User: The target is a TubC N-terminal docking domain-containing protein from an unclassified Variovorax: MSPVEICRAIYAAGMTVRADGAELVLKPADRLTPPLRELLVAHKPELIKFLRDAEHTAAELIEAALRVCDQFGDSEDARRQMRTECLRTPLHMRTDLLDHFKRGGA

The starting minibinder has 89 residues: NKLKDEKISLEEVKAILKKQMKKILKRYGVDDLDEFEFEEILEEFLEEYKEEFRENGGKIKKADAHRIFRRFYLYMLRKAPEIQAERAQ

This is the structural model for those sequences.
């Protein structure tokens, strides 16, 4: 099960997830079911790396988004807005967003 | 491309965004929203664009509308997790 799928399962259970150092922080933790806990334990290092990597790939994401802006002749204000919105994207969604922009953002 | 001069109304944009929203939400496991919930989300997002349409006689160029489509995709990536969390509570 991929880190993206695990994050989706966490959100579907009514929780949020973030990395804090070497730990995962889930809120509210009382919604954590035994099957989901087993998945998190089995994939913890991979999930933490995934979330941290998403924080560190901001430049690649923004570059891809701005290439789409170039295709449509966006104004400087529109480009600044796009940069801001990319940085607001939840970490676990950023791979999907990058793929979306690499496909032309349609 | 001649299609960049073609124009689109706010209502046409809403129809396109609704289709996009359904695809995104289905991908993230949310497929039980009713039509009122869809309309509420669309109205919230489109509020900031109403002036642009009004200033342009109700329609904008499709090339300019693509900016709105791209912005909506990012909006939905933030909104979908919030919807999941709310429905689980």
């Amino acid at each position: 099960m991929s880190p993206v799928e695990i994050c989706r399962a966490i959100y579907a259970a009514g929780m949020t997830v973030r990395a804090d150092g070497a730990e995962l922080v889930l809120k509210p933790a009382d919604r954590l079911t035994p099957p989901l806990r087993e998945l998190l334990v089995a994939h913890k290092p991979e999930l933490i790396k995934f979330l941290r990597d998403a924080e560190h790939t901001a430049a690649e994401l923004i570059e891809a988004a701005l290439r789409v802006c170039d295709q449509f002749g966006d104004s400087e204000d529109a480009r600044r807005q796009m940069r801001t919105e990319c940085l607001r994207t939840p970490l676990h969604m950023r791979t999907d967003l990058l793929d979306h922009f690499k496909r032309g953002g349609a | 491309n001649k299609l960049k001069d073609e124009k689109i109304s706010l209502e046409e944009v809403k129809a396109i965004l609704k289709k996009q929203m359904k695809k995104i939400l289905k991908r993230y496991g949310v497929d039980d929203l009713d039509e009122f919930e869809f309309e509420e989300i669309l109205e919230e997002f489109l509020e900031e664009y109403k002036e642009e349409f009004r200033e342009n006689g109700g329609k904008i160029k499709k090339a300019d509308a693509h900016r709105i489509f791209r912005r909506f995709y990012l909006y939905m990536l933030r909104k979908a997790p919030e919807i999941q969390a709310e429905r689980a509570q």

Where do they meet?

Advisor: Binder helix 3 lies across target Met82, Met93, Leu97 and Phe101, a hydrophobic patch bordered by Asp74, Glu85 and Asp96. Binder helix 1 approaches target Arg8 and Asp96. All structures and binding changes here are computed, not measured. Each design makes substitutions in the parent sequence, the best binder so far, and replaces it only if predicted to be better.

User: The first design is Y49W/R70N/R78I/A88K. Binder Arg70 and Arg78 pair with target Asp74 and Glu85, while Tyr49 and Ala88 make little or no contact. Weaker or stronger?

Advisor: Weaker, by prediction, and no reliable pose emerges. Losing two salt bridges is a plausible cause, but the four substitutions cannot be separated.

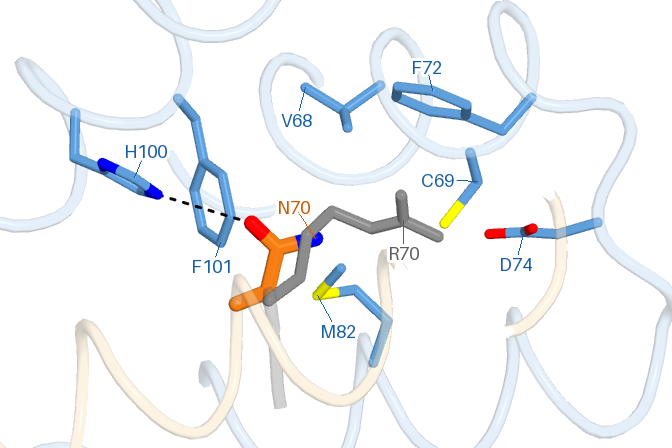
R70N, with the old side chain gray, the new one orange, and target residues including Asp74 and Met82 blue. The close-ups each come from a single predicted structure, whose polar contacts are dashed; the text counts only contacts that most of the models share.

User: Binder Ala80, in helix 3, has no stable contact. Is it correct that A80V outperforms the parent sequence?

Advisor: Correct; predicted binding improves greatly, and A80V is carried forward. Valine reaches target Met93, probably filling a hydrophobic gap that alanine leaves open.

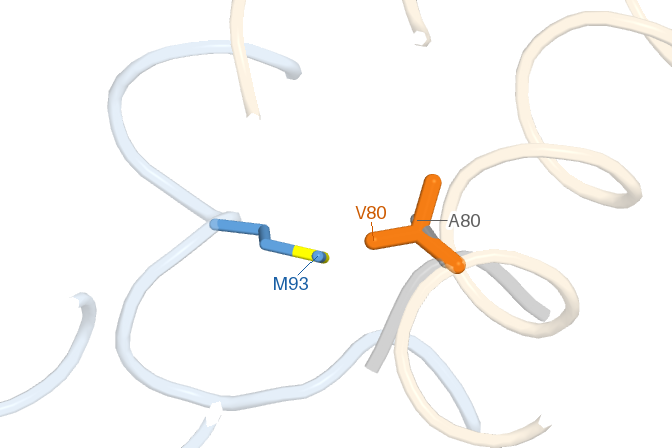
A80V beside target Met93.

User: Binder Leu74 nestles among target Met82, Glu85, Cys86, Leu97 and Phe101. Which way does L74R shift affinity?

Advisor: Sharply downward, as modelled. The pose is uncertain, but burying a long, charged side chain in these mostly nonpolar surroundings is probably costly.

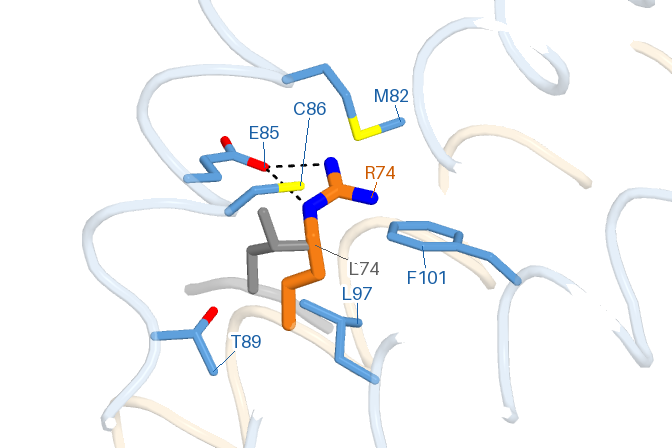
L74R with target Met82, Glu85, Leu97 and Phe101.

User: Binder Pro81 rests on target Tyr11 and Met93, and Ala85 grazes target Gly14 and Arg31. True or false: P81A/A85L costs binding.

Advisor: True, a large loss is predicted. Ala81 trades target Tyr11 for Pro90, and Leu85 finds no lasting partner, suggesting that this end of helix 3 sits less snugly.

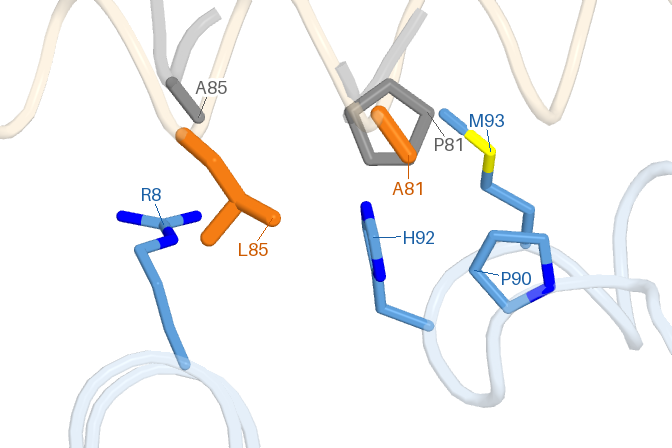
P81A/A85L near target Pro90 and Met93, with the old binder overlaid on the new pose.

User: Binder Leu77 covers target Thr89, Met93 and Leu97. What consequence does L77Q have?

Advisor: Predicted binding becomes much weaker. Glutamine keeps only target Met93, and its polar amide probably suits this greasy surface poorly.

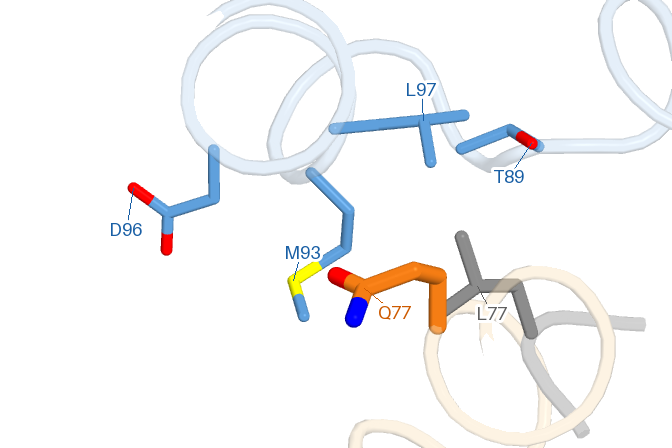
L77Q with target Thr89, Met93 and Leu97.

User: In binder helix 1, Tyr28 touches target Met93 and hydrogen-bonds to Asp96. Weaker or stronger with Y28F?

Advisor: Much weaker in the prediction. The ring still touches both, but without the hydroxyl it cannot make the hydrogen bond, which appears important. Binder Gln84 also loses target Tyr11 and Ala12.

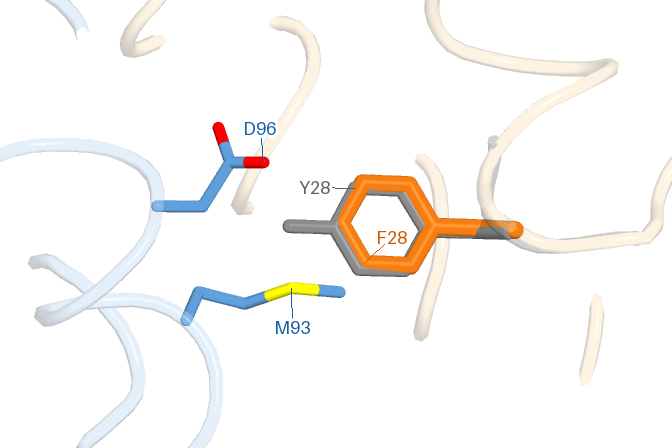
Y28F near target Met93 and Asp96, with the old binder overlaid on the new pose.

User: Binder Tyr73 lies against target Leu97 and His100, Leu77 covers the hydrophobic patch, and Ala85 and Gln89 only skim the target. Does Y73H/L77E/A85L/Q89S outperform the parent sequence?

Advisor: No; it is predicted to fall far short, with no dependable pose. Glutamate on the hydrophobic patch, near target Asp96, is one likely contributor.

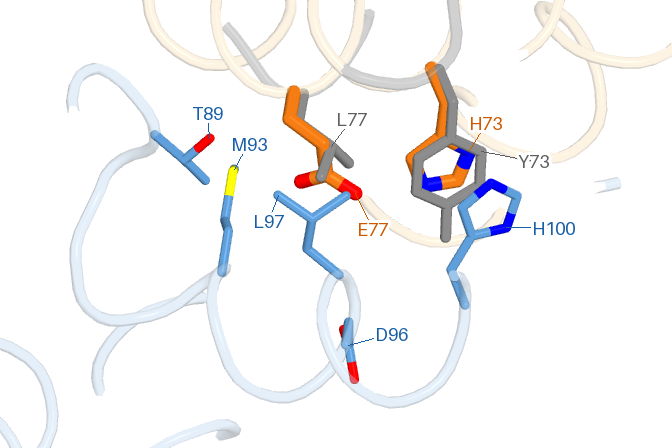
L77E and Y73H with target Met93, Asp96, Leu97 and His100.

User: Y73M/L77M replaces the same two binder residues over target Leu97. Which way does affinity move?

Advisor: Downward, by prediction. Met73 loses target Leu97, and Met77 loses target Thr89. Hydrophobicity alone seems insufficient, and flexible methionines may fit less well than the original shapes.

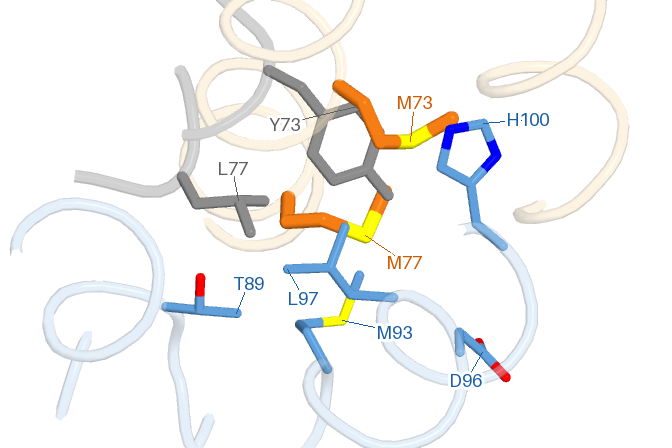
L77M and Y73M with target Thr89, Met93, Leu97 and His100.

User: Binder Gln84 touches target Tyr11 and Ala12, while Ala85 hardly reaches target Gly14. True or false: Q84D/A85R costs binding.

Advisor: False; predicted binding improves, and both join the parent sequence. Asp84 forms a salt bridge with target Arg8, and Arg85 lies on target Ala12 and Gly14. Binder Tyr28, Arg71 and Tyr73 also gain polar contacts, so the benefit may be spread across the interface.

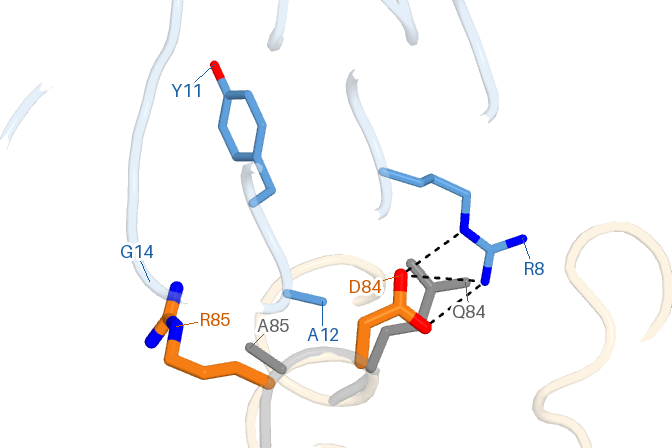
Q84D/A85R near target Arg8, Ala12 and Gly14, with the old binder overlaid on the new pose.

User: Binder His66 touches target Phe72, Phe69 brushes target Ala106, Arg70 pairs with target Asp74, and Arg85 meets target Ala12 and Gly14. What does H66S/F69Y/R70V/R85Q do?

Advisor: Computed binding becomes much weaker, and the pose is unresolved. Shortening side chains at both ends of the interface probably removes several supports at once.

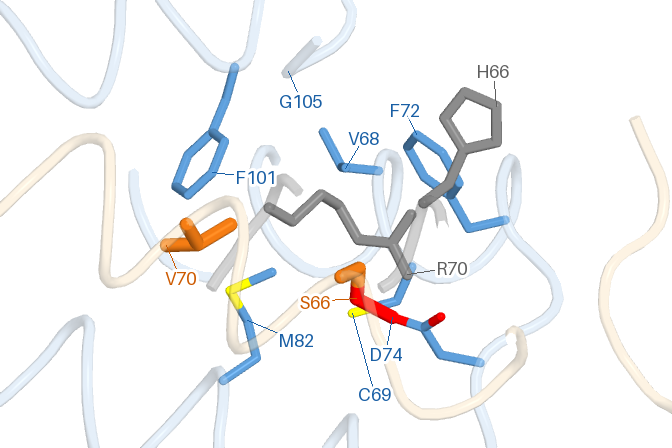
R70V and H66S with target Phe72, Asp74 and Met82.

User: Binder Lys23, in helix 1, has no consistent target partner. Weaker or stronger with K23R?

Advisor: Neither, as predicted, so lysine stays. Arginine keeps the charge and likewise finds no partner.

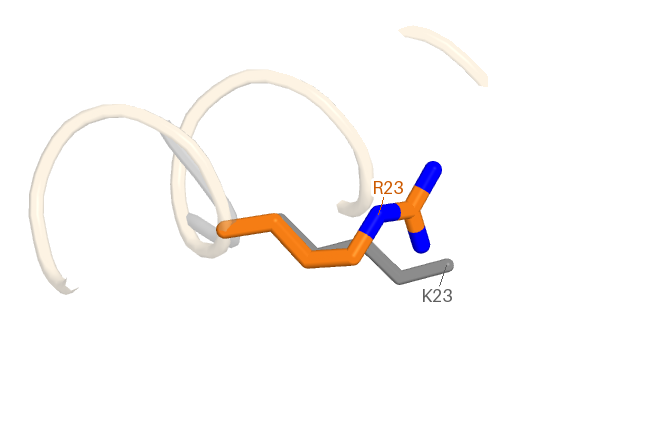
K23R, with no target residue close enough to draw.

User: Binder Arg71 pairs with target Glu85, and Leu74 sits in the hydrophobic patch. Is it correct that R71A/L74M outperforms the parent sequence?

Advisor: Incorrect; predicted binding is on par, and neither is kept. Met74 preserves leucine's contacts, while Ala71 gives up the salt bridge, which seems dispensable in this combination.

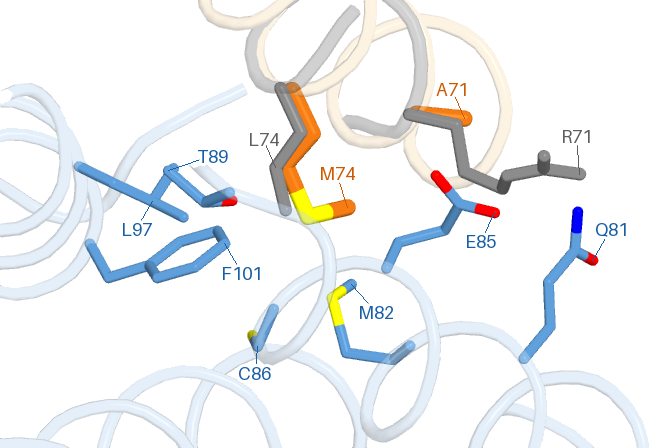
L74M and R71A with target Met82, Glu85 and Leu97.

User: Binder Asp84 pairs with target Arg8 and touches Ala12. Predict the direction for D84E.

Advisor: Downward; affinity is expected to drop. The salt bridge survives, but the contact with target Ala12 goes, as does binder Tyr28's packing against target Arg8. The extra methylene may upset the spacing.

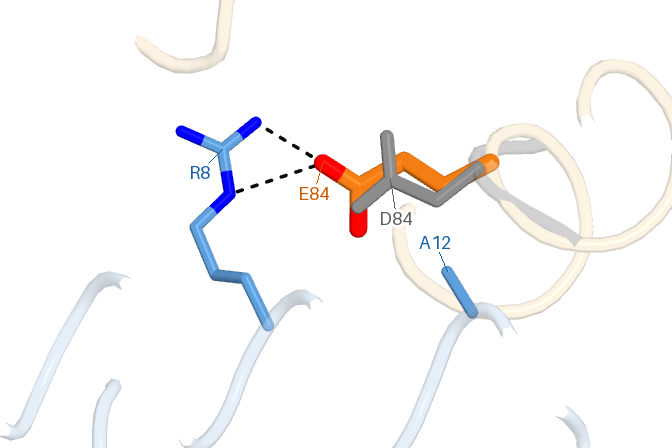
D84E beside target Arg8 and Ala12.

User: Binder Arg85 lies on target Ala12 and Gly14. True or false: R85P costs binding.

Advisor: True, the predicted loss is large. Those contacts vanish, along with the links from binder Tyr28 and Asp84 to target Arg8. Proline lacks a backbone NH and probably distorts the helix here.

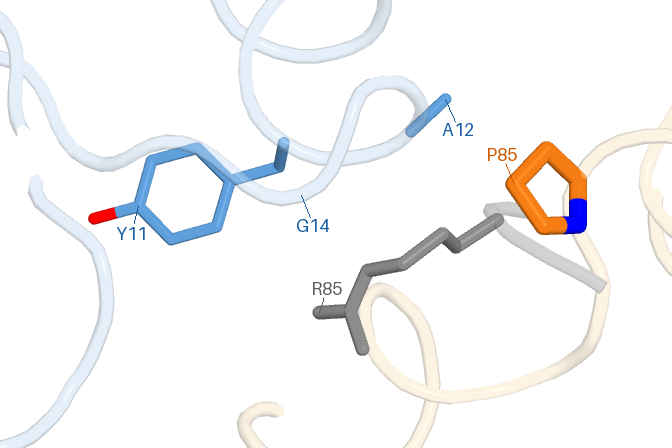
R85P with target Tyr11, Ala12 and Gly14.

User: Binder Arg71 bridges to target Glu85, and Ala88 grazes target Ala12. What follows from R71K/A88Q?

Advisor: Modelled binding becomes weaker. Lys71 hydrogen-bonds to target Gln81 instead, and Gln88 rests on target Ala12. Since losing that salt bridge is tolerated in R71A/L74M, the contacts offer no clear explanation.

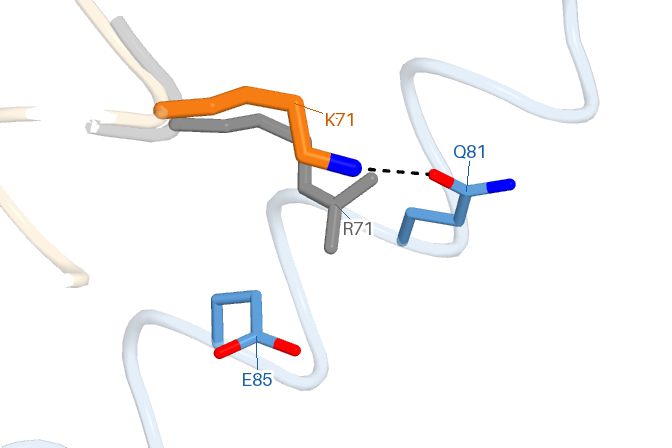
R71K with target Gln81 and Glu85.

User: Binder Lys4, in a loop, and Phe38, in helix 2, lack stable contacts; Leu74 occupies the patch, and Asp84 pairs with target Arg8. Weaker or stronger with K4L/F38E/L74M/D84E?

Advisor: Weaker, by prediction. Leu4 reaches target Phe72, Glu38 has no partner, and Met74 keeps leucine's contacts. Glu84 again loses target Ala12 and, being unfavorable alone, is the likeliest cause.

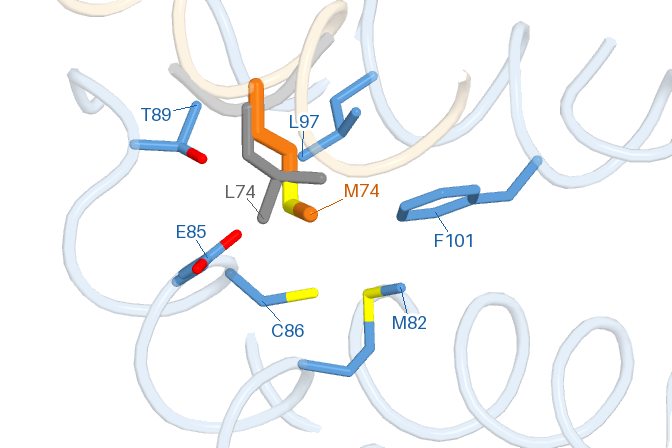
L74M with target Met82, Cys86, Leu97 and Phe101.

User: Binder Tyr28 hydrogen-bonds to target Asp96, while binder His66, Leu77 and Arg85 touch target Phe72, Leu97 and Ala12, respectively. Does Y28E/H66W/L77K/R85K outperform the parent sequence?

Advisor: No; it is predicted to underperform badly. Glu28 and Lys77 form salt bridges with target Arg8 and Asp96, but these apparently cannot replace the tyrosine's contacts and leucine's hydrophobic fit. The other two substitutions may also contribute.

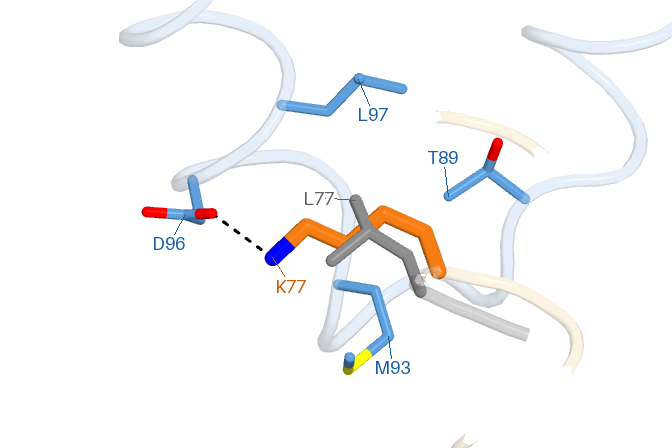
L77K with target Met93, Asp96 and Leu97.

User: Binder Arg70 lies along target Val68 and Met82 and pairs with Asp74. Which way does R70W shift affinity?

Advisor: Steeply downward, as computed. Tryptophan retains only target Met82. Arginine probably suits this spot because its stem packs while its charged tip reaches the acid.

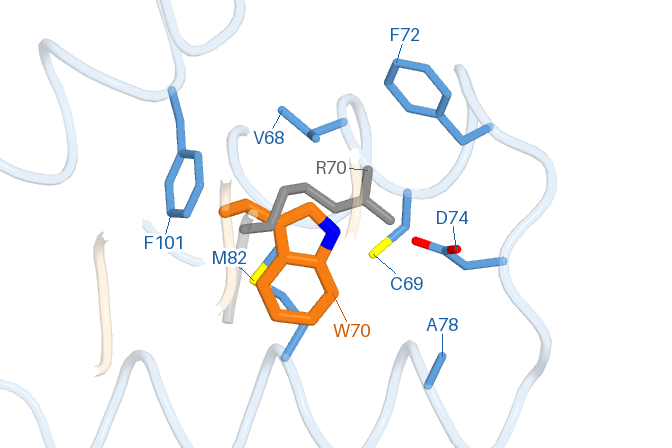
R70W with target Val68, Asp74 and Met82.

User: Binder Arg27 and Arg71 pair with target Asp96 and Glu85, Leu74 fills the patch, and binder Asp34, in a loop, has no regular contact. What consequence does R27K/D34P/R71F/L74T have?

Advisor: Predicted binding becomes stronger, and all four are kept. Lys27 preserves the salt bridge, and Pro34 stays off the interface. Phe71 spreads over target Gln81, Met82 and Glu85, while Thr74 touches only target Glu85 and Leu97. The ring may cover surface that threonine vacates, though no single substitution can be credited.

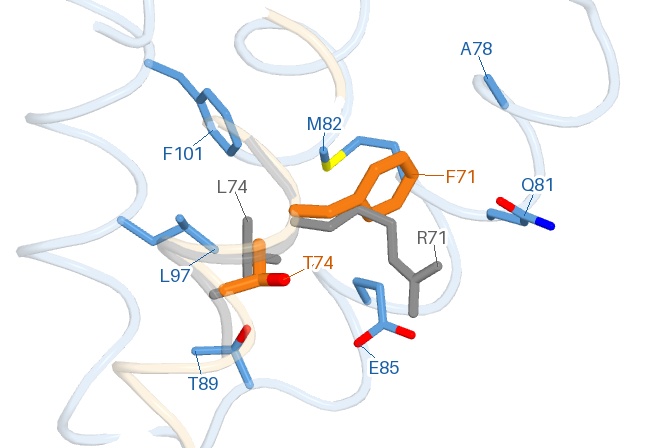
L74T and R71F with target Gln81, Met82, Glu85 and Leu97.

User: Which design is best overall?

Advisor: The one carrying R27K/D34P/R71F/L74T/A80V/Q84D/A85R, which has a confidently modelled interface and is predicted to bind far better than the start: NKLKDEKISLEEVKAILKKQMKKILKKYGVDDLPEFEFEEILEEFLEEYKEEFRENGGKIKKADAHRIFRFFYTYMLRKVPEIDRERAQ

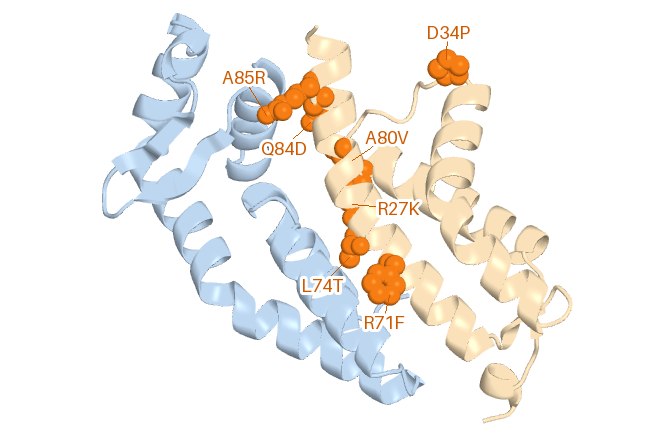
The whole final complex, with the target pale blue, the binder pale orange, and side chains that differ from the start as orange spheres.

User: What does this target want from a binder?

Advisor: The predictions favor a well-fitted hydrophobic center, with binder Tyr73, Leu77, Val80 and Pro81 covering the surface around target Met93 and Leu97. Valine at 80 is the one gain shown in isolation. Binder position 74 accepts leucine and, in the combinations tried, methionine or threonine, the latter with Phe71 alongside.

Around that center, they favor matched polar partners: binder Tyr28 and a positive residue at 27 for target Asp96, Arg70 for target Asp74, Arg78 for target Glu85, and the short Asp84 for target Arg8. Binder Arg85 completes the edge, hydrogen-bonding in the final model to the backbone of target Tyr11 and Met15.

They disfavor arginine at binder position 74, polar or charged residues at 77, losing the Tyr28 hydroxyl, replacing Arg70, lengthening Asp84 to glutamate, and proline at 85.